Designing a minibinder against a bacterial DUF4240 domain-containing protein

The binder covered a surface of the target, a bacterial DUF4240 domain-containing protein, where helices and loops presented many acidic side chains, a tryptophan, a methionine and a pair of glycines. All structures and binding outcomes here were computed predictions, not measurements.

Target sequence: MTPDEFWSLIDSTRGDVDDPWGHAEAVESELEQKSPEDIMDFERHLSALMEKSYNWDLWGAAYLINGGCSDDGFDYFRGWLVLQGKKVFEQALKDPDSLADYSGTEMEVECEEILSAAFNAYQTSAGKDFPGVPINCPDLGEDWDFDDDDEMSSRYPKLFARFCEE

Starting binder, 65 residues: RSAMEEYFERFGLSEIRYRVARRKAETPEDVRDILEFLERHQGLEDEEFIRLFKKFHRKAMKRRR

The predicted pose of the binder on its target:
């Protein structure tokens, strides 16, 4: 499974913007029809995207969008972000504040279910234990206080205005 | 069966509201605050509920640090 095939699978399985959980279920169902190697490659692509999106700038954006964001919450936010497709994912990495213009953020944005899709599909179709893929947690570097309104309104003027004002 | 699950079933609240609230219920204090919020904010559409709940939770986190 190539990166283009990964994104095509994400895009072809998307339903309503308010239903990332149904989207994750559809991804899992399509993966059940793939070879064990393709299922593993999907997980490798997903793991690489989760690593690439693990940074304070995006976490601060998730914190504003969802009204708080734990370690687990940030995993689920990044799962949701992958489901939005390559264009939205890459734009959010480049400029997290741009998510203020994205209509998909009206609801709480999270999807735990996509993080298990390859595991579940592999167990179902191959009938063996999922071998997993290596997980890498990058160093985050220097943080700031996500509860400091001056700091957050300065870093995320659009998100702060949309989610925190009034 | 958690206190939140019982509340949502008793009052017939939507699954989306439960998912949103569940993601924020990390401590017993969180659950207490969420249940108080639910009692004060009945009769809202889902979108308005979620918008208000996100603001409520962020403020609650700031008060407890």
């Amino acid at each position: 499974m190539t990166p283009d095939e990964f994104w095509s699978l994400i895009d072809s399985t998307r339903g309503d913007v308010d239903d990332p959980w149904g989207h994750a279920e559809a991804v899992e169902s399509e993966l059940e029809q793939k070879s064990p190697e393709d299922i593993m490659d999907f997980e490798r692509h997903l793991s690489a995207l989760m690593e690439k999106s693990y940074n304070w700038d995006l976490w601060g954006a998730a914190y504003l969008i969802n009204g708080g964001c734990s370690d687990d919450g940030f995993d689920y936010f990044r799962g949701w972000l992958v489901l939005q497709g390559k264009k939205v994912f890459e734009q959010a990495l480049k400029d997290p504040d741009s998510l203020a213009d994205y209509s998909g953020t009206e609801m709480e944005v999270e999807c735990e279910e996509i993080l298990s899709a390859a595991f579940n599909a592999y167990q179902t179709s191959a009938g063996k234990d999922f071998p997993g893929v290596p997980i890498n947690c990058p160093d985050l570097g220097e943080d700031w206080d996500f509860d400091d309104d001056d700091e957050m309104s300065s870093r995320y003027p659009k998100l702060f205005a949309r989610f925190c004002e009034e | 069966r958690s206190a939140m699950e019982e509340y949502f079933e008793r009052f017939g609240l939507s699954e989306i509201r439960y998912r949103v609230a569940r993601r924020k219920a990390e401590t017993p204090e969180d659950v207490r605050d969420i249940l108080e919020f639910l009692e004060r904010h009945q009769g809202l559409e889902d979108e308005e509920f979620i918008r208000l709940f996100k603001k409520f939770h962020r403020k609650a986190m700031k008060r407890r640090r």

The binder made contact mainly through two helices. Its second helix faced target Trp21 and the stretch from Met107 to Glu113, while its fourth ran from target Met107 past Gly67 toward Asp147 and Asp149. Every swap was made in the binder, and each mutant was built on and compared with the best design so far.

Mutant 1. The variant carrying Glu47→Val, Lys54→Arg and Arg65→Lys was predicted to bind more avidly than the starting design. Val47 removed a negative charge near target Glu106 and rested against target Met107. Arg54 kept the hydrogen bonds to the target backbone at Ile65, Thr105 and Met107, and Lys65 added a salt bridge to target Asp147. Relief of repulsion plausibly helped, though the swaps were tested together. All three were carried forward.

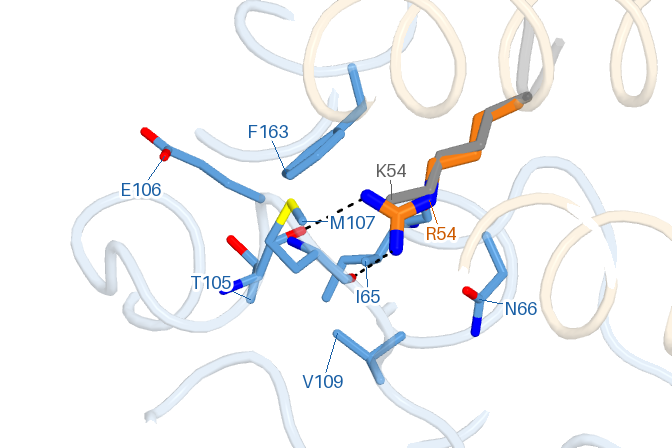
Lys54→Arg is shown near target Ile65, Thr105 and Met107, with the old side chain gray, the new one orange and target residues blue. These views use one predicted model apiece and draw its polar contacts as dashes; the text counts only contacts that most of the models share.

Mutant 2. Arg19→Gly with Glu26→Gln left the predicted hold on the target looser. Arg19 had lain against target Trp21 and paired with target Glu108, while Glu26 had hydrogen-bonded to target Ser70. The mutant could not be placed reliably, but glycine has no side chain to replace arginine's and tends to destabilize helices. Neither swap was kept.

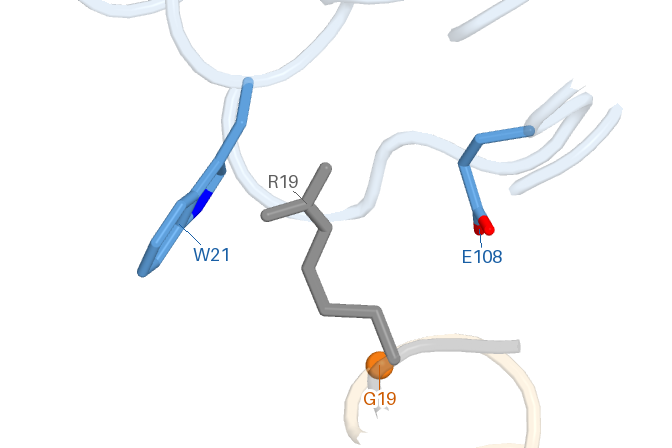
Arg19→Gly is shown beside target Trp21 and Glu108.

Mutant 3. After Ile50→Thr, Arg54→Gln and Met61→Phe, modelled binding moved sharply downward. Ile50 had touched target Met107, Arg54 had bonded to the target backbone, and Met61 had only grazed target Tyr63 and Gly67. No trustworthy complex emerged, so lost nonpolar packing and hydrogen bonding remained only possible causes. The set was dropped.

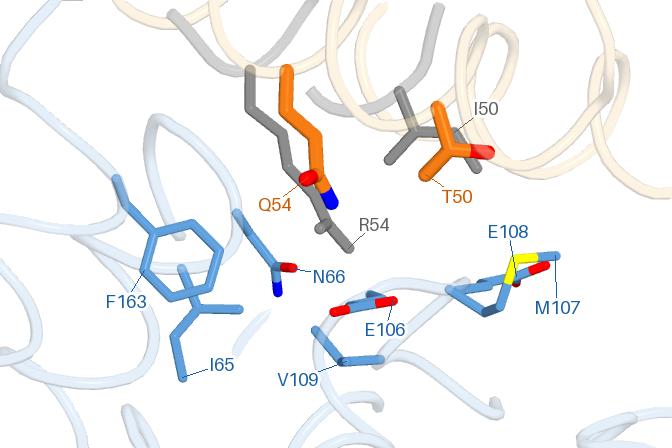
Arg54→Gln and Ile50→Thr appear with target Ile65, Asn66 and Met107.

Mutant 4. With Lys24→Met and His57→Arg introduced, predicted affinity rose greatly. Met24 gave up lysine's hydrogen bonds to the target backbone at Asn66 and Gly68. Where His57 had bonded to the backbone of target Gly67, Arg57 lay along both glycines and bonded to Gly68. Glycines leave the backbone accessible, which may suit a long hydrogen-bond donor, although neither swap was tested alone. Both were kept.

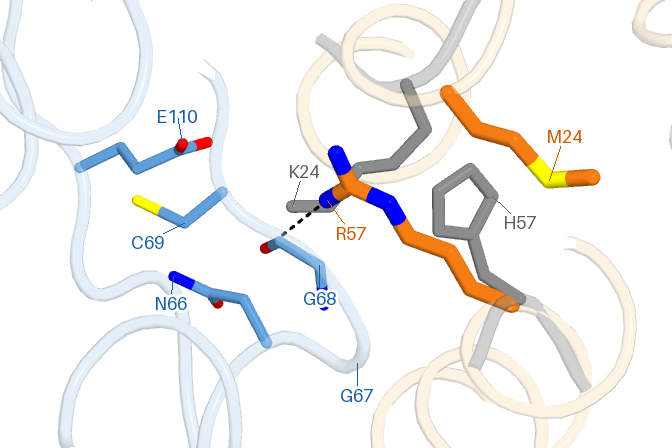
His57→Arg and Lys24→Met appear with target Asn66, Gly67 and Gly68.

Mutant 5. Glu15→Arg with Arg17→Gln improved binding, according to the prediction. Glu15 had lacked a stable partner, whereas Arg15 settled against target Trp21; position 17 made no lasting contact before or after. Arginine packs well on aromatic rings, a possible reason for the gain, though a few contacts elsewhere lapsed. Both swaps went forward.

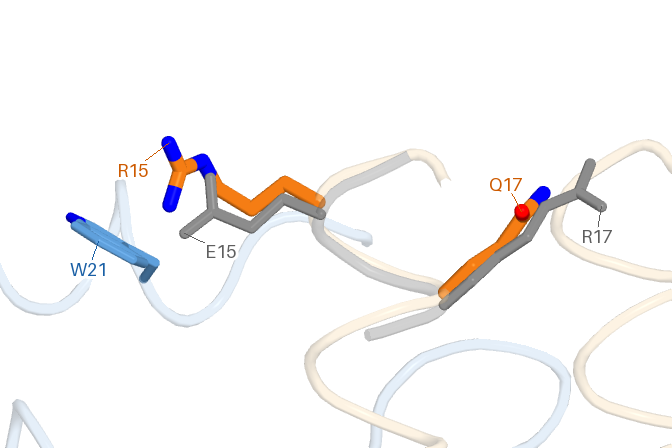
Glu15→Arg and Arg17→Gln are shown with target Trp21.

Mutant 6. With Arg19→His and Lys55→Trp, the modelled interaction was severely undermined. His19 still touched target Trp21 but lost the salt bridges to target Glu108 and Glu113. Trp55 traded a hydrogen bond to the backbone of target Glu165 for packing against its neighbours. Removing two positive charges opposite an acidic surface probably cost more than this packing returned, and the pair was discarded.

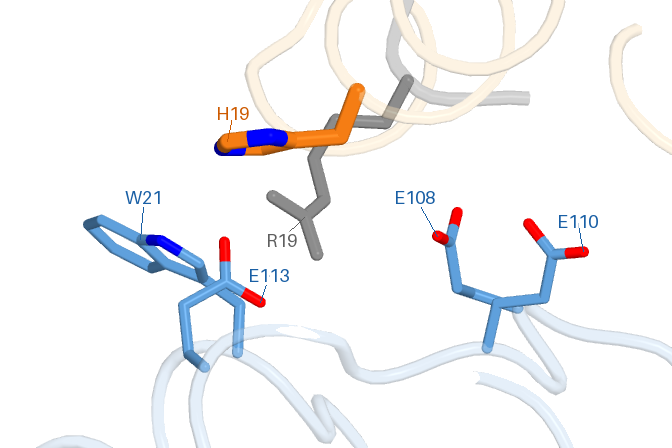
Arg19→His is shown among target Trp21, Glu108, Glu110 and Glu113.

Mutant 7. The Arg57→Tyr variant was expected to bind far less avidly than the best design so far. Tyrosine lay against target Gly67 and Gly68 just as arginine had, so the contacts did not explain the loss. Charge or flexibility may have mattered. This lone swap did establish a preference at position 57, and arginine stayed.

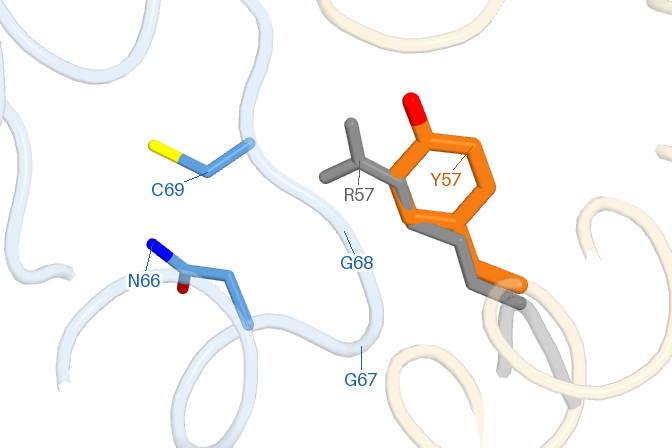
Arg57→Tyr is shown beside target Asn66 through Cys69.

Mutant 8. Arg57→Glu with Lys62→Leu left the computed grip much looser. Arg57 had covered the target's glycine pair, and Lys62 had contacted target Asp147 and formed a salt bridge with target Asp149. The new arrangement was too uncertain to read, but reversing one positive charge and deleting another would be expected to weaken attraction to this surface. Both swaps were rejected.

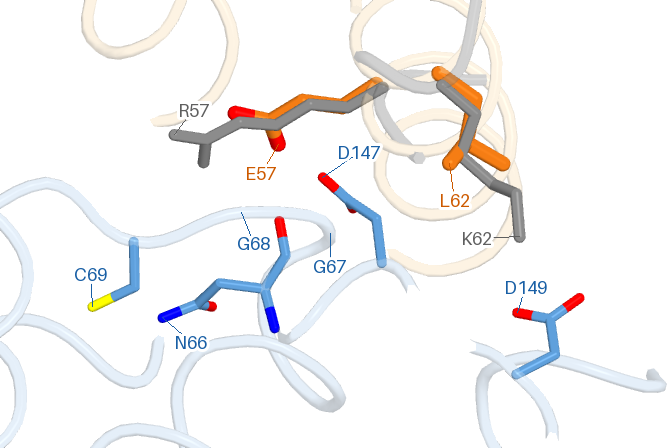
Arg57→Glu and Lys62→Leu appear with target Gly67, Gly68, Asp147 and Asp149.

Mutant 9. Following Arg19→Phe and Lys55→Gln, predicted binding moved steeply downward. Phe19 retained neither the salt bridges to target Glu108 and Glu113 nor steady contact with target Trp21. Gln55 lost the bond to the backbone of target Glu165 and merely brushed target Glu166. As in mutant 6, both positions changed together, so their shares of the loss were unknown. Neither swap survived.

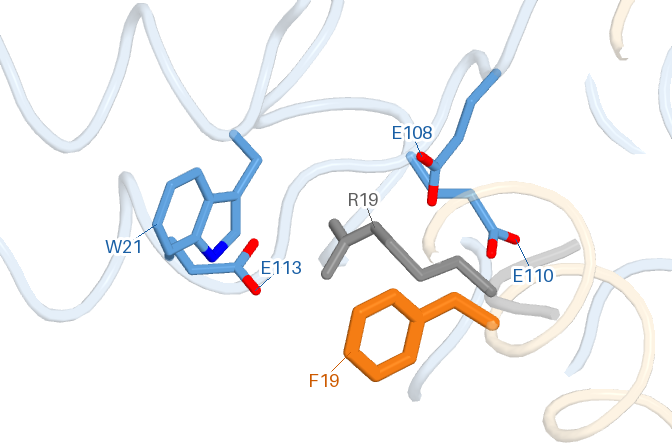
Arg19→Phe is shown with target Trp21, Glu108 and Glu113.

Mutant 10. With Val47→Phe and Lys59→Leu in place, computed affinity fell. Position 47 shifted its packing from target Met107 to target Glu106, and Leu59 lost lysine's faint contact with target Glu166. A large nonpolar ring may be poorly matched to glutamate, and the missing charge may also have counted. The pair was set aside.

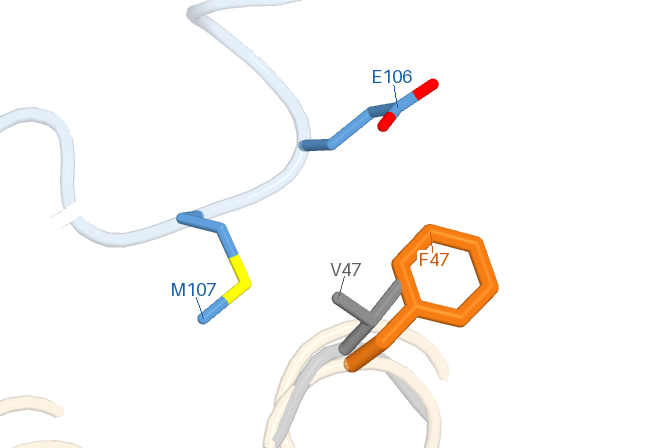
Val47→Phe is shown beside target Glu106 and Met107.

Mutant 11. Ile16→Phe was predicted to impair binding greatly. Isoleucine had touched target Met107, and the ring also reached target Trp21 and Glu108. Binder Arg19, however, stopped packing against Glu108, suggesting that the ring crowded its neighbour. Touching more residues need not mean fitting better, and Ile16 was retained.

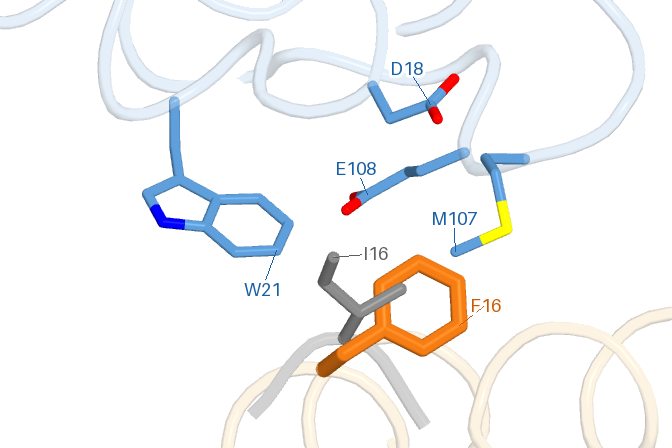
Ile16→Phe is shown among target Trp21, Met107 and Glu108.

Mutant 12. Through Met24→Phe, Arg54→Lys and Arg57→His, the predicted interaction was badly undermined. Phe24 gained contact with target Asn66 and Gly68, but Lys54 bonded to Asn66 in place of arginine's backbone partners. His57 bonded to the backbone of target Gly67 without covering the glycines. Either lost arginine could have mattered, though lysine had managed position 54's backbone bonds in the starting design. None of the swaps was kept.

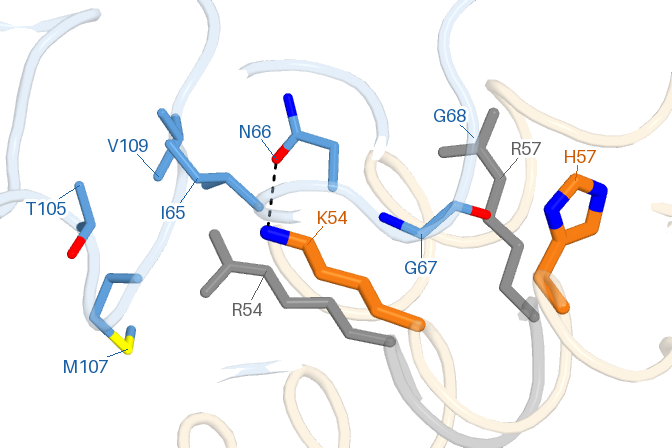
Arg54→Lys and Arg57→His appear with target Ile65 through Gly68, Thr105 and Met107.

Mutant 13. The Lys62→Gln variant was predicted to bind more avidly than the best design so far. Glutamine preserved the packing and backbone bond at target Asp147 and replaced the salt bridge to target Asp149 with a hydrogen bond. Binder Arg58 also regained a bond to the backbone of target Phe146. Here hydrogen-bond geometry seemed to count for more than charge, and Gln62 was adopted.

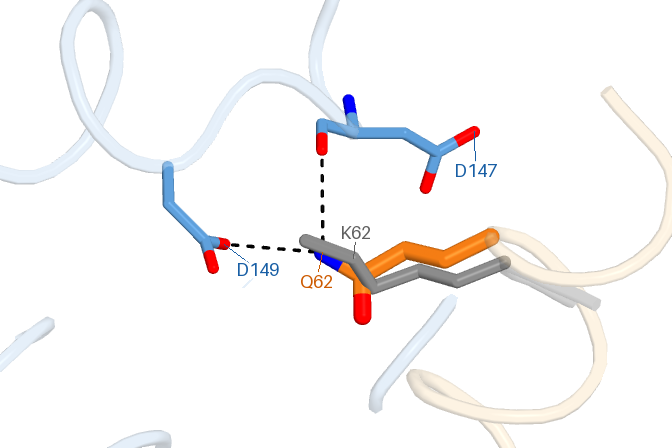
Lys62→Gln is shown beside target Asp147 and Asp149.

Mutant 14. Arg57→Tyr, now tried alongside Gln62, left the modelled hold far looser. In this background Arg57 had covered target Gly67 and Gly68 and bonded to the latter's backbone, whereas tyrosine scarcely reached Gly67. New contact between binder Met24 and target Asn66 evidently did not compensate. The result echoed mutant 7, and arginine remained.

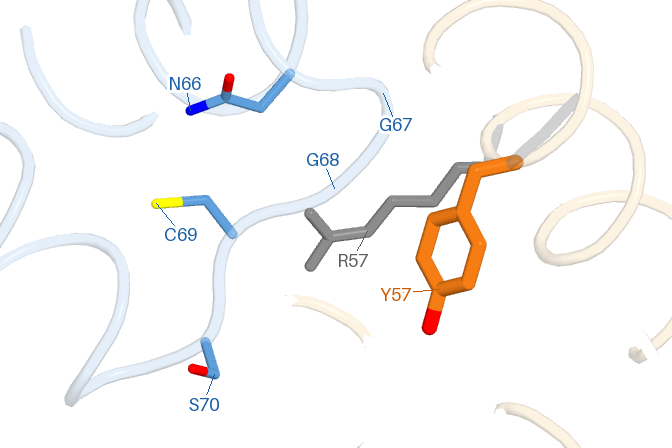
Arg57→Tyr is shown along target Asn66 through Ser70.

Mutant 15. After Ile50→Phe and Gln62→Arg, computed binding dropped a long way. Phe50 extended beyond target Met107 to Glu108, while Arg62 formed a salt bridge with target Asp149 but let go of target Asp147. Binder Glu26 and Lys55 also lost hydrogen bonds, hinting that the added bulk disturbed how the helices sat. Both swaps were dropped.

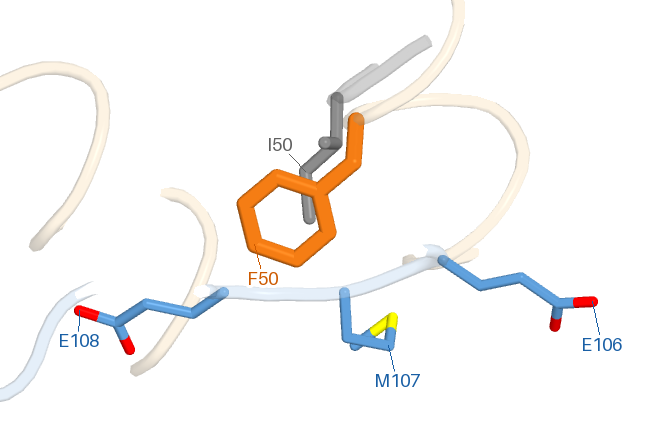
Ile50→Phe is shown with target Glu106, Met107 and Glu108.

Mutant 16. With Lys65→Arg introduced, predicted affinity held about steady. Arginine kept the salt bridge to target Asp145 and still touched target Asp147, though no longer pairing with its charge. The chain's end apparently tolerated either basic residue, which suggested that mutant 1 owed its gain to its other swaps. Lys65 stayed.

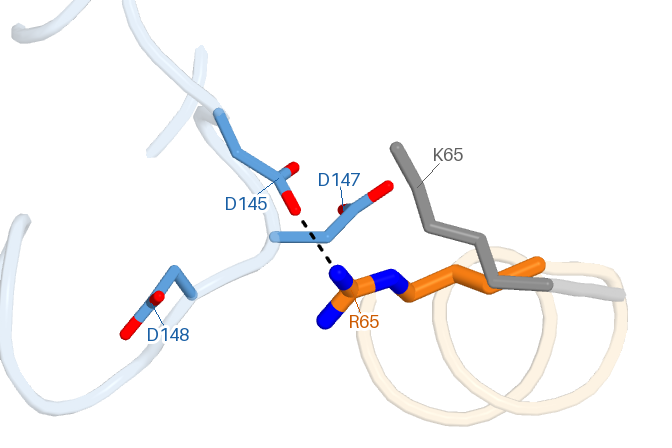
Lys65→Arg is shown near target Asp145, Asp147 and Asp148.

Mutant 17. Arg23→Glu with Gln62→Gly was expected to impair binding severely. Glu23 still lay against target Tyr76 and Glu110, but the salt bridges to target Glu110 and Glu112 gave way to a negative charge beside Glu110. Gly62 lost the contacts with target Asp147 and Asp149. Repulsion and missing hydrogen bonds could both have contributed, and neither swap was kept.

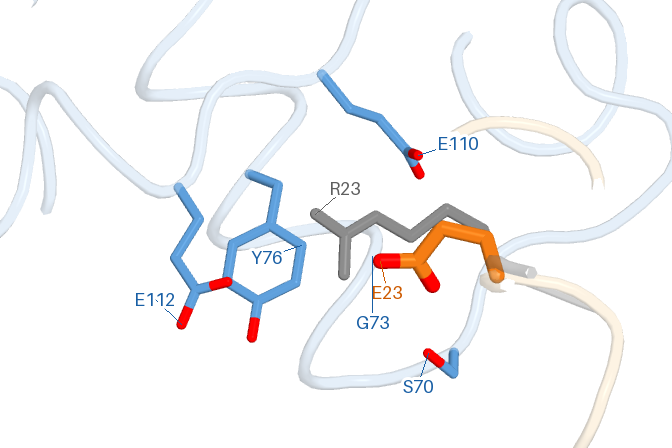
Arg23→Glu is shown among target Tyr76, Glu110 and Glu112.

The best design overall was mutant 13, which had a confidently modelled interface and was predicted to bind far better than the start. It carried Glu15→Arg, Arg17→Gln, Lys24→Met, Glu47→Val, Lys54→Arg, His57→Arg, Lys62→Gln and Arg65→Lys.

Final sequence: RSAMEEYFERFGLSRIQYRVARRMAETPEDVRDILEFLERHQGLEDVEFIRLFRKFRRKAMQRRK

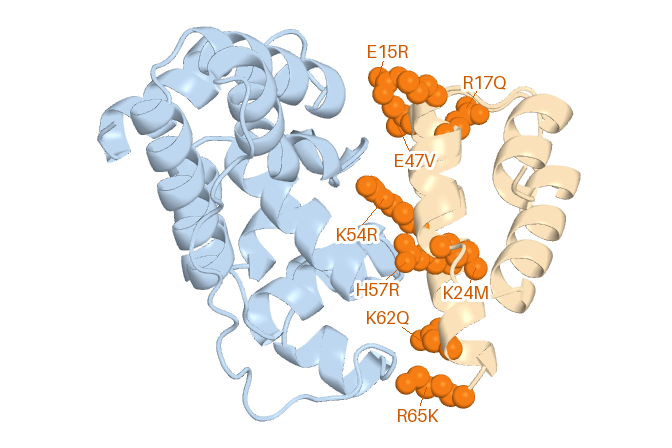
The whole final complex is shown with the target pale blue, the binder pale orange and side chains that differ from the start as orange spheres.

On the binder's second helix, the predictions favored arginines at 15, 19 and 23, facing the target's Trp21 and its acidic Asp19, Glu108, Glu110, Glu112 and Glu113. On the fourth, they favored long, positive hydrogen-bond donors against the target backbone: Arg54, Lys55 and Arg57, beside Arg58, which was never varied. Of these, only Arg57, over target Gly67 and Gly68, was tested alone.

Around target Met107, the preferred binder residues were the moderately sized, nonpolar Ile16, Val47 and Ile50. Near target Asp145, Asp147 and Asp149, neutral glutamine did best at binder position 62, and either lysine or arginine served at 65. The predictions argued against acidic residues facing the target's own, against glycine in place of contacting side chains, and against aromatic replacements at the interface, since every mutant that added phenylalanine, tyrosine or tryptophan fared worse, though often with other swaps present.